The target, a DUF4258 domain-containing protein from Planctomycetia, had this sequence: MRHRFLWDDEPDIGNVDHIAEHGLTTDDVESAFEDIQKHTTSRSSGRPAIWGVTDDGRMIFVAYEVIDKDENLIYVHTAFEKESD

The starting binder, a nanobody numbered sequentially along its chain, had this sequence: QVQLVESGGGLVQAGGTLKLSCAASGSVSRIKFLAWYRQAPGKQRELVASILSNGDIDYADSVKGRFTISKDNAENTLYLRMNSLKPEDTAVYYCKAIYLRPPPGYDYWGQGTQVTVSS

Co-folded model of the target and the binder:
């Protein structure tokens, strides 16, 4: 079952700009959902989260919200790359 | 707020064609997901087709190749063209929208339009 993503490109308040602040594109996040390493929870928000590997091999954390279970439709709240130390 | 009004249902012979419309009004700029669902008597509601604001479309396997979802952004109207209709397509068809402010989105549903396919 493939994940479907609600991307909000509204400047400053949308999630596209939020992940871009961490150097990530929507394609980076979507690719990480194709290579999930771990399911977890965001400590700060309690939201479901994953650690996944992007197509170019980066490990990223993604915290999200399920908008519609029938469609596997999610809203990504934040994403960032794993620190290397 | 969003209001959804379906139209275009009716009685049709098997093999026939219908085009359903769902007119959206209100705060439509934040609708990120539009879909057609259907529910036959005694059955669970099921997804028929959906479209994301970025143009990503999905169909239930049972309707692929026969049904086409589309939208007209100028008229804020969602369509479902149904070709090669079968008696098993008989159901009430519902329009669904997800409106993305505030997150998480709000689900809005129309009242439904009846489609009846006779053999």
């Amino acid at each position: 079952m493939r994940h479907r993503f609600l991307w909000d490109d509204e400047p400053d308040i949308g999630n596209v700009d939020h992940i871009a602040e961490h150097g990530l594109t929507t394609d980076d996040v979507e690719s990480a959902f194709e290579d999930i390493q771990k399911h977890t929870t965001s400590r700060s928000s309690g939201r479901p989260a994953i650690w996944g590997v992007t197509d170019d091999g980066r490990m990223i954390f993604v915290a999200y919200e399920v908008i519609d279970k029938d469609e596997n439709l999610i809203y990504v709240h934040t994403a960032f790359e794993k620190e290397s130390d | 707020q969003v209001q959804l009004v379906e139209s275009g249902g009716g009685l049709v012979q098997a093999g026939g064609t219908l085009k359903l419309s769902c007119a959206a009004s209100g705060s439509v700029s934040r609708i990120k997901f539009l879909a057609w669902y259907r529910q036959a008597p005694g059955k669970q509601r099921e997804l028929v087709a959906s479209i994301l604001s970025n143009g990503d479309i999905d169909y239930a396997d049972s309707v692929k190749g026969r049904f086409t979802i589309s939208k007209d952004n100028a008229e804020n109207t969602l369509y479902l063209r149904m070709n090669s209709l079968k008696p098993e397509d008989t159901a009430v068809y519902y329009c669904k929208a997800i409106y993305l402010r505030p997150p998480p989105g709000y689900d809005y549903w129309g009242q439904g339009t009846q489609v009846t396919v006779s053999s």

The site centred on the target's strands, where hydrophobic L6, I67, L73 and Y75 lay among charged R4, E65 and D68. Target loops contributed R2, D8 and E10, and a helical segment contributed D70 and E71. All structures and binding effects here came from computer prediction, with nothing tested at the bench. Each round mutated the baseline, meaning the best design so far, and was compared with it.

Round 1 combined R30N in CDR1 with D56Q in CDR2. R30 had formed salt bridges with target D8 and E10, while D56 had paired with target R2 and R4 and made a backbone hydrogen bond to R4. The variant was expected to be a weaker binder. It could not be placed reliably on the target, perhaps because neutral amides could not replace those charge pairs.

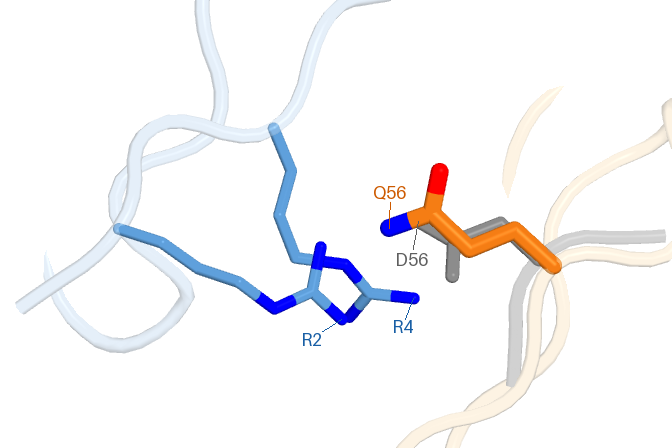
D56Q overlaid on the baseline pose near target R2 and R4, with the old side chain gray, the new one orange and target residues blue. Throughout, dashed lines are the polar contacts of just the one model drawn; the discussion ignores those that don't recur across predictions.

Round 2 made L100W and P104L in CDR3. L100 had rested against target D8 and Y75, and P104 against target E65. Together they were expected to enhance affinity greatly, and both entered the baseline. W100 spread across target L6, E65, I67 and Y75, while L104 made no lasting contact. Binder K32 now reached target L6 and D8, and binder P102 met target Y75, although binder R101 lost its salt bridge to target D8. The broad indole probably covered the hydrophobic patch better, but neither mutation was tried alone.

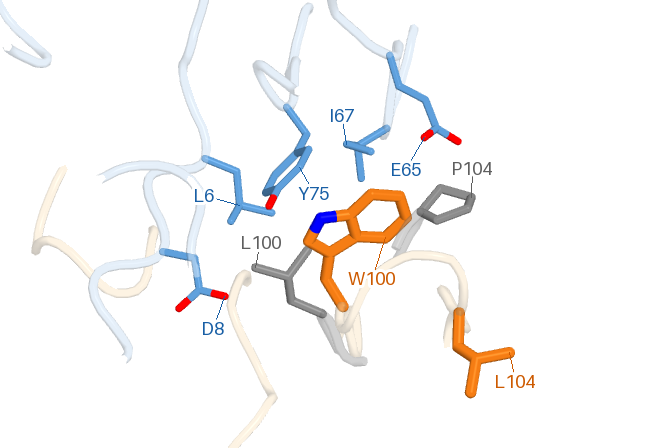
L100W and P104L with target L6, D8, E65, I67 and Y75.

Round 3 paired F33P in CDR1 with the reversion W100L. F33 had lain against target E71 and L73, and W100 across the hydrophobic patch. A much weaker binder was expected. P33 had no stable contact, L100 reached only target L6, and binder K32 and P102 lost their contacts. Binder L104 moved onto target I67 and Y75, apparently without making up for the missing aromatic rings.

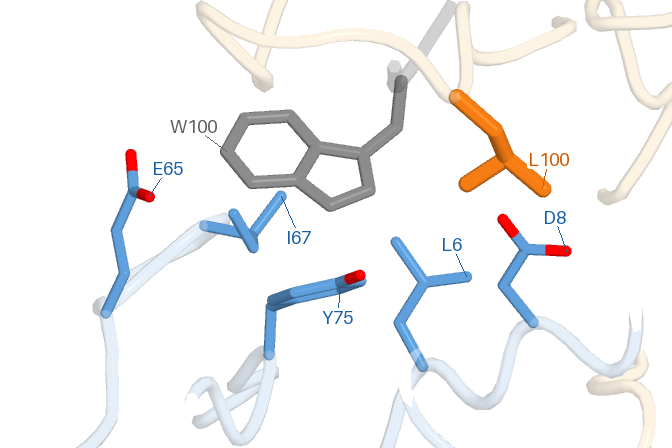
W100L with target L6, D8, E65, I67 and Y75.

Round 4 introduced R30K and, in CDR2, L52R. R30 had paired with target D8 and E10, and L52 had touched target L73. The pair was expected to reduce affinity sharply. No dependable binding pose emerged. Since lysine preserved the charge at position 30, an arginine between target L73 and the positive R4 was the more plausible culprit.

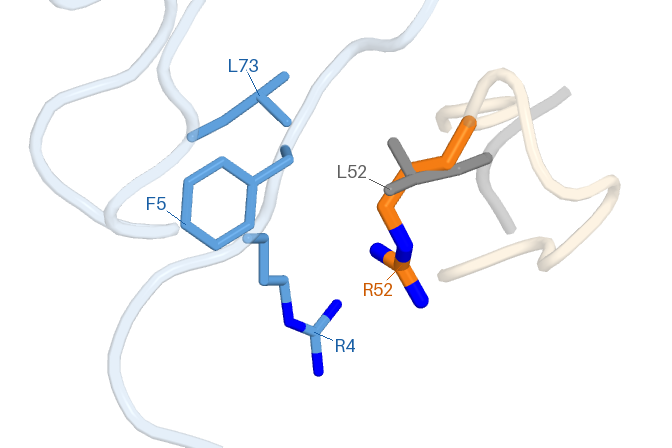
L52R with target R4, F5 and L73.

In round 5, D58W replaced a CDR2 aspartate that sat near the like charge of target E71. Despite removing that repulsion, it was expected to reduce affinity. W58 leaned on target M1 and binder Y37 gained a hydrogen bond to target D70, but binder D56 lost its salt bridge to target R2. The bulky ring may have disturbed that neighbouring pair.

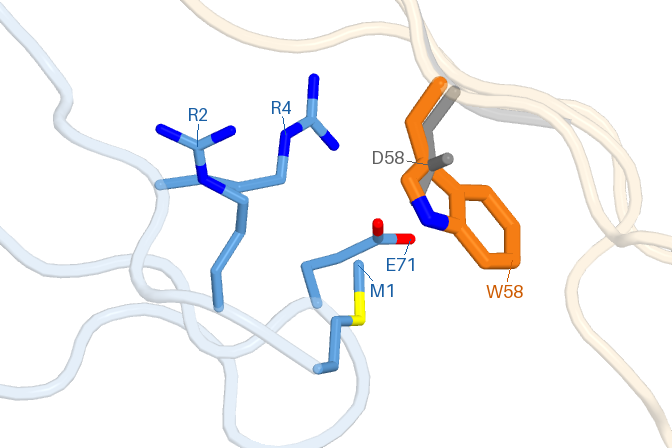
D58W with target M1, R2, R4 and E71.

Round 6 tested I98Y in CDR3, where isoleucine had nestled against target I67 and D68. This was expected to give a far weaker binder. The modelled complex was too uncertain to reveal contacts, though tyrosine may simply have been too large for the space.

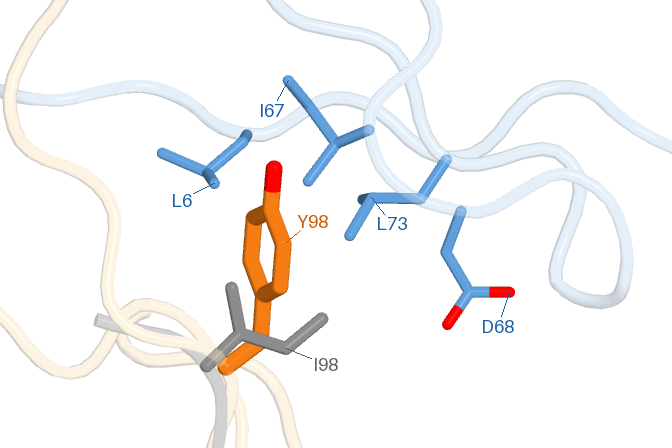
I98Y overlaid on the baseline pose near target L6, I67, D68 and L73.

Round 7 joined K32Y in CDR1 to I57Y in CDR2. K32 had touched target L6 and formed a salt bridge with target D8, whereas I57 only grazed target R2 and R4. The expected result was a weaker binder. Y32 contacted both of the lysine's partners but offered D8 a hydrogen bond in place of a charge pair, probably a poor trade. Y57 stayed peripheral.

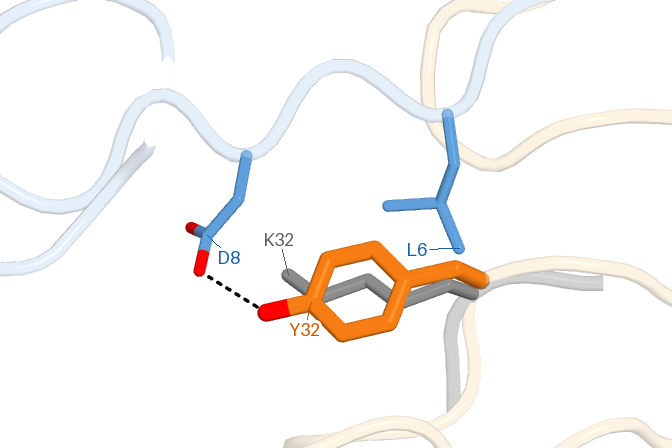
K32Y with target L6 and D8.

Round 8 made two conservative mutations, D56E and W100Y. D56 had held target R2 and R4, and W100 had covered target L6, E65, I67 and Y75. Affinity was expected to fall steeply. E56 kept the salt bridges but lost the backbone hydrogen bond to target R4, while Y100 kept the tryptophan's partners and added a hydrogen bond to target E65. Such modest differences did not readily explain so large an effect.

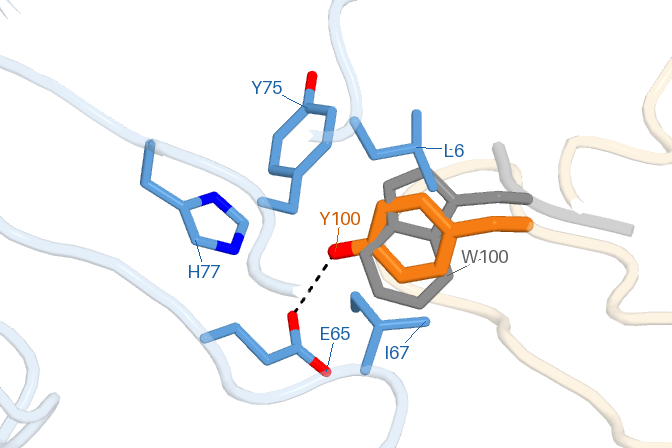
W100Y with target L6, E65, I67, Y75 and H77.

Round 9 combined W100L with D107Y, both in CDR3. W100 had spanned the hydrophobic patch, and D107 had no persistent contact in this baseline. The variant was expected to be a much weaker binder. Y107 lay against target I67 and hydrogen-bonded to its backbone, but L100 reached only target L6 and Y75, and binder K32 slipped off target L6. As in round 3, leucine seemed too small for the patch.

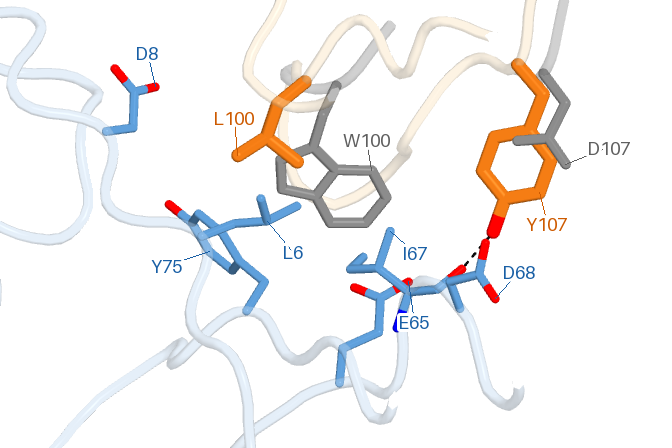
W100L and D107Y with target L6, D8, E65, I67, D68 and Y75.

Round 10 made N54Y in CDR2, where asparagine had only brushed target F5. The mutation was expected to enhance affinity and was carried forward. Y54 hydrogen-bonded to the backbone of target F5 and lay against target W7, while binder D58 gained a salt bridge to target R4. Tyrosine probably suited this spot by offering both an aromatic face and a polar tip.

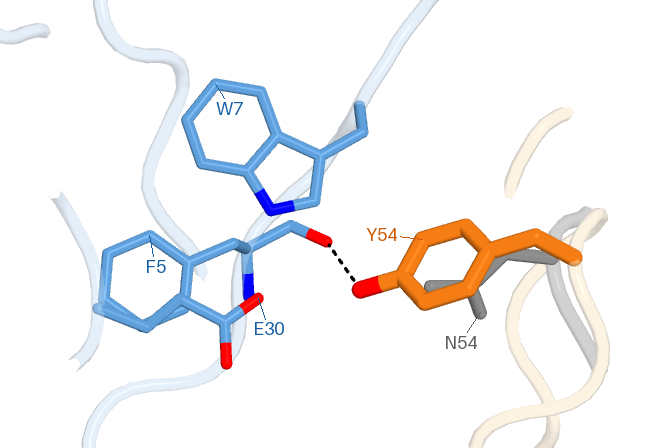
N54Y with target F5, W7 and E30.

Round 11 tried L52I with Y54V. L52 had touched target R4 and L73, and Y54 had engaged target F5 and W7. This combination was expected to reduce affinity. I52 kept the leucine's partners and added target L6, but V54 lost the hydrogen bond and scarcely reached target W7, making the shorter side chain at 54 the likelier cause.

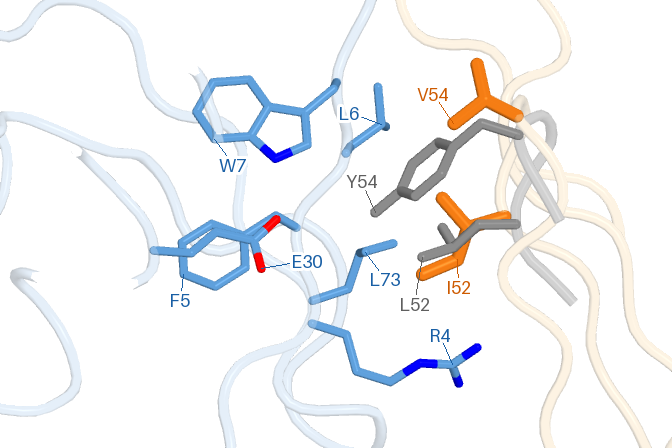
L52I and Y54V with target R4, F5, L6, W7, E30 and L73.

Round 12 brought together S50W in CDR2 and K96N in CDR3. S50 had hydrogen-bonded to target R4 and E71, and K96 had formed a salt bridge with target D68. A far weaker binder was expected, and no trustworthy pose was found. Crowding by tryptophan, loss of the lysine's charge, or both could have been responsible.

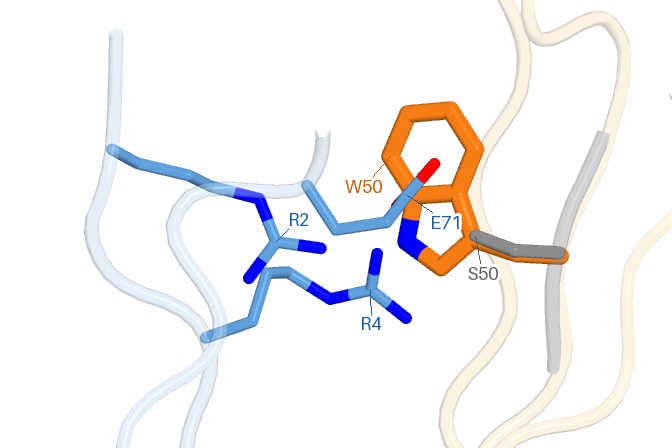
S50W overlaid on the baseline pose near target R2, R4 and E71.

In round 13, F33K placed a positive charge where phenylalanine had contacted target E71 and L73. It was expected to reduce affinity. K33 formed salt bridges with target D68 and E71, but binder D56 lost its pairing with target R2, and binder D58 its pairing with target R4. The new charge pairs apparently did not repay those losses and the missing nonpolar contact.

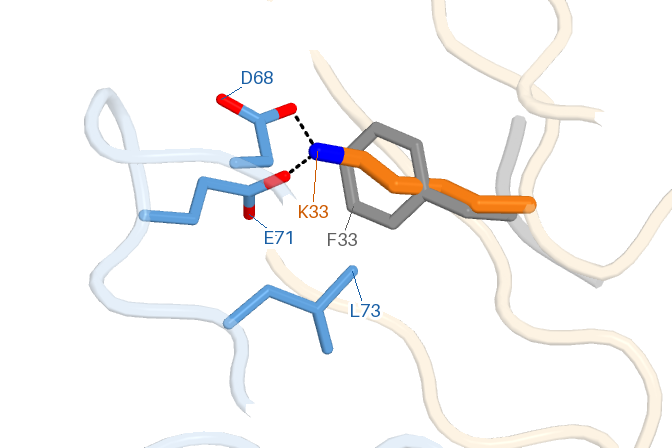
F33K with target D68, E71 and L73.

Round 14 made S50D, changing the serine that linked target R4 and E71 through hydrogen bonds. The variant was expected to be a weaker binder. D50 paired with target R4 but also sat near the negative target E71. Binder D56 lost its backbone hydrogen bond, and binder I98 its contact with target D68. Between opposite charges, a neutral hydroxyl seemed the better compromise.

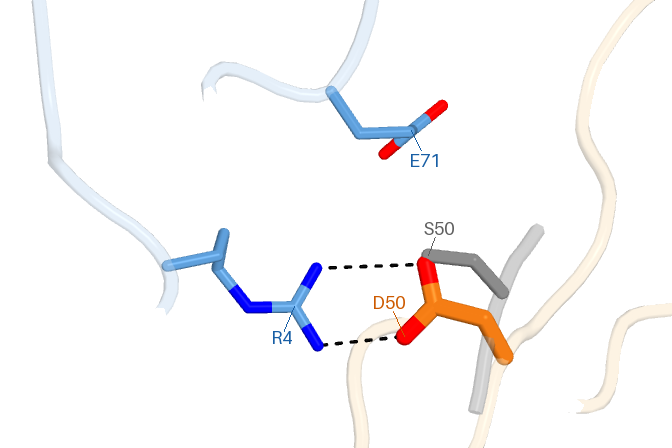
S50D with target R4 and E71.

Round 15 combined F33L with D107T. F33 had rested on target E71 and L73, and D107 now lay near the like charge of target D68. The result was expected to be a stronger binder and became the baseline. L33 kept only the E71 contact, and T107 hardly touched D68. Binder K96 gained a salt bridge to target E71, and framework Y37 settled against target D70 and E71, although binder D58 lost its salt bridge and binder I98 left target I67. Reduced repulsion and a closer fit around target E71 may both have helped.

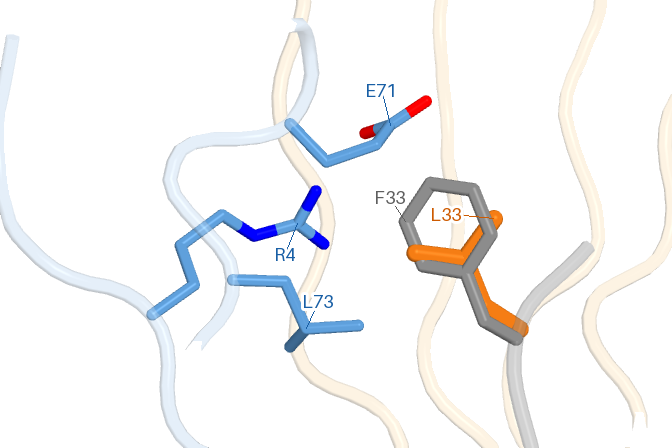
F33L with target R4, E71 and L73.

Round 16 introduced D58E and W100R. D58 had touched target R4, and W100 had covered target L6, I67 and Y75. The pair was expected to reduce affinity. Both kept those contacts, with E58 adding a salt bridge to target R2 and R100 one to target E65. However, binder R30 and K32 lost their pairings with target D8, and binder P102 left target Y75. Arginine may have supported these neighbours less well than the rigid indole.

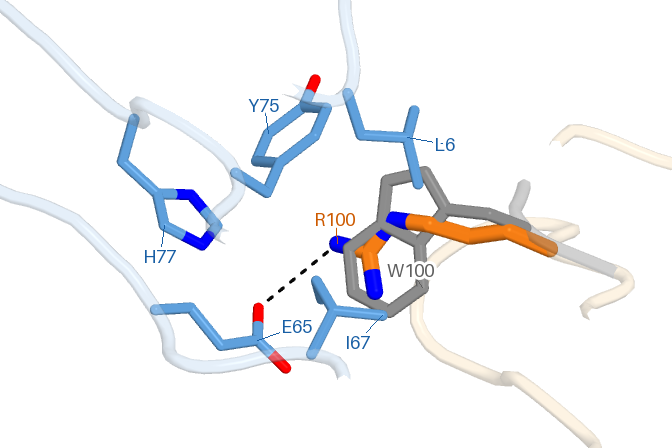
W100R with target L6, E65, I67, Y75 and H77.

Round 17 tested K96Q, neutralizing the lysine that paired with target D68 and E71. A large loss of affinity was expected. Q96 barely reached either acid, and binder Y37 no longer rested against target D70 and E71. This single mutation suggested that the positive charge anchored the binder to the acidic cluster.

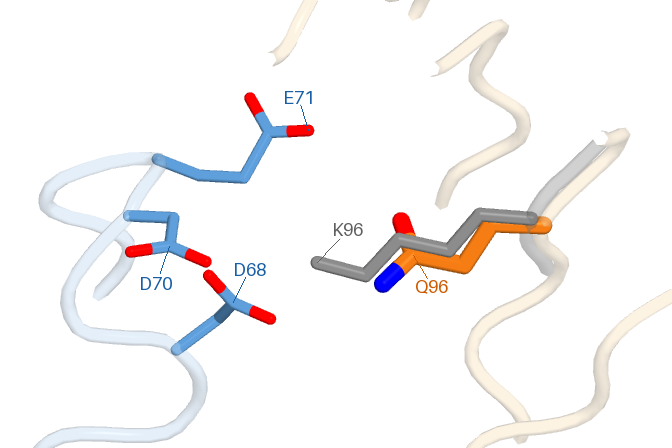
K96Q with target D68, D70 and E71.

Round 18 made Y54R and D56R. Y54 had engaged target F5 and W7, and D56 had paired with target R2 and R4. The variant was expected to be a weaker binder. R54 still touched target W7 and paired with target D9, while R56 kept its backbone hydrogen bond and paired with target E30. These new salt bridges probably failed to offset the loss of the old ones, of the bond to target F5, and of binder I57's backbone bond to target R2.

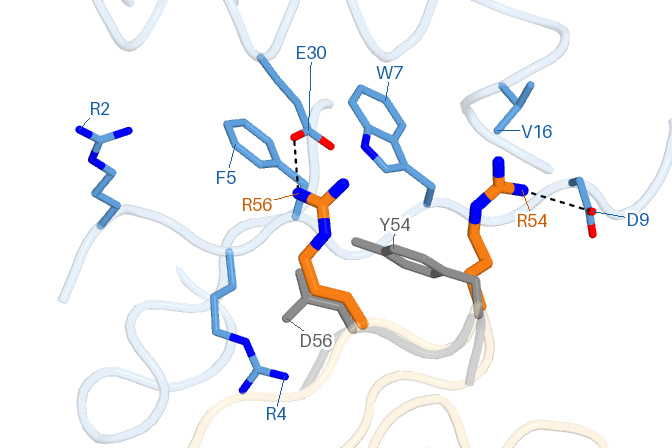
Y54R and D56R with target R2, R4, F5, W7, D9 and E30.

Round 19 made A35P in CDR1, where alanine had only skimmed target E71. It was expected to reduce affinity severely. P35 was equally peripheral, yet binder Y37 no longer rested against target E71, binder K96 lost its salt bridge there, and binder I57 lost its backbone bond to target R2. Proline, which lacks a backbone NH, probably distorted the strand supporting these contacts.

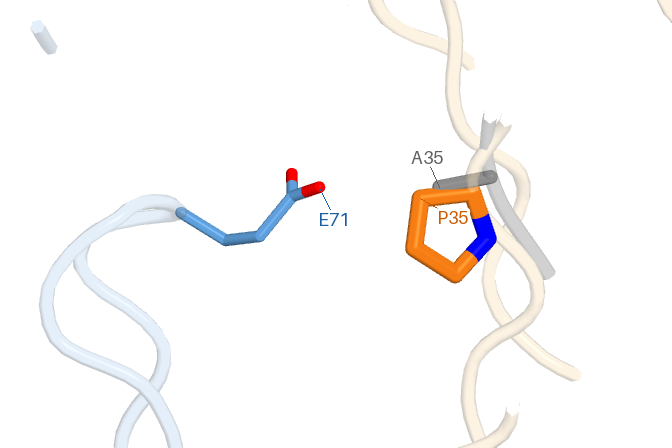
A35P with target E71.

The best design overall came from round 15 and carried F33L, N54Y, L100W, P104L and D107T. Its interface was predicted with confidence, and it was expected to be a far stronger binder than the starting nanobody.

Its sequence was: QVQLVESGGGLVQAGGTLKLSCAASGSVSRIKLLAWYRQAPGKQRELVASILSYGDIDYADSVKGRFTISKDNAENTLYLRMNSLKPEDTAVYYCKAIYWRPPLGYTYWGQGTQVTVSS

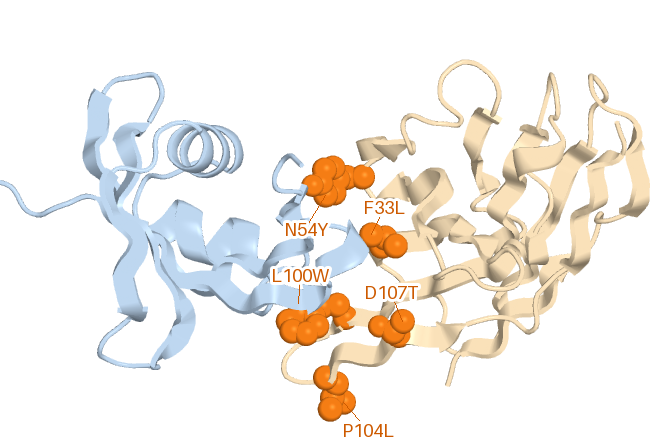
The whole final complex, with the target pale blue, the binder pale orange and side chains that differ from the start as orange spheres.

The predictions favored a binder with aromatic anchors and well-placed charges. Tryptophan at 100 covered target L6, I67 and Y75, and tyrosine at 54 engaged target F5 and W7. Lysine at 96 met target D68 and E71, with a small neutral serine at 50 between target R4 and E71. Support was less direct, coming from paired mutations, for positive residues at 30 and 32 facing target D8, aspartate at 56 facing target R2 and R4, and leucine at 33 alongside neutral threonine at 107. Aliphatic side chains suited 52 and 98. The predictions argued against added bulk at 50, 58 or 98, proline at 33 or 35, removing the charge at 96, and giving up established nonpolar contacts to gain new salt bridges.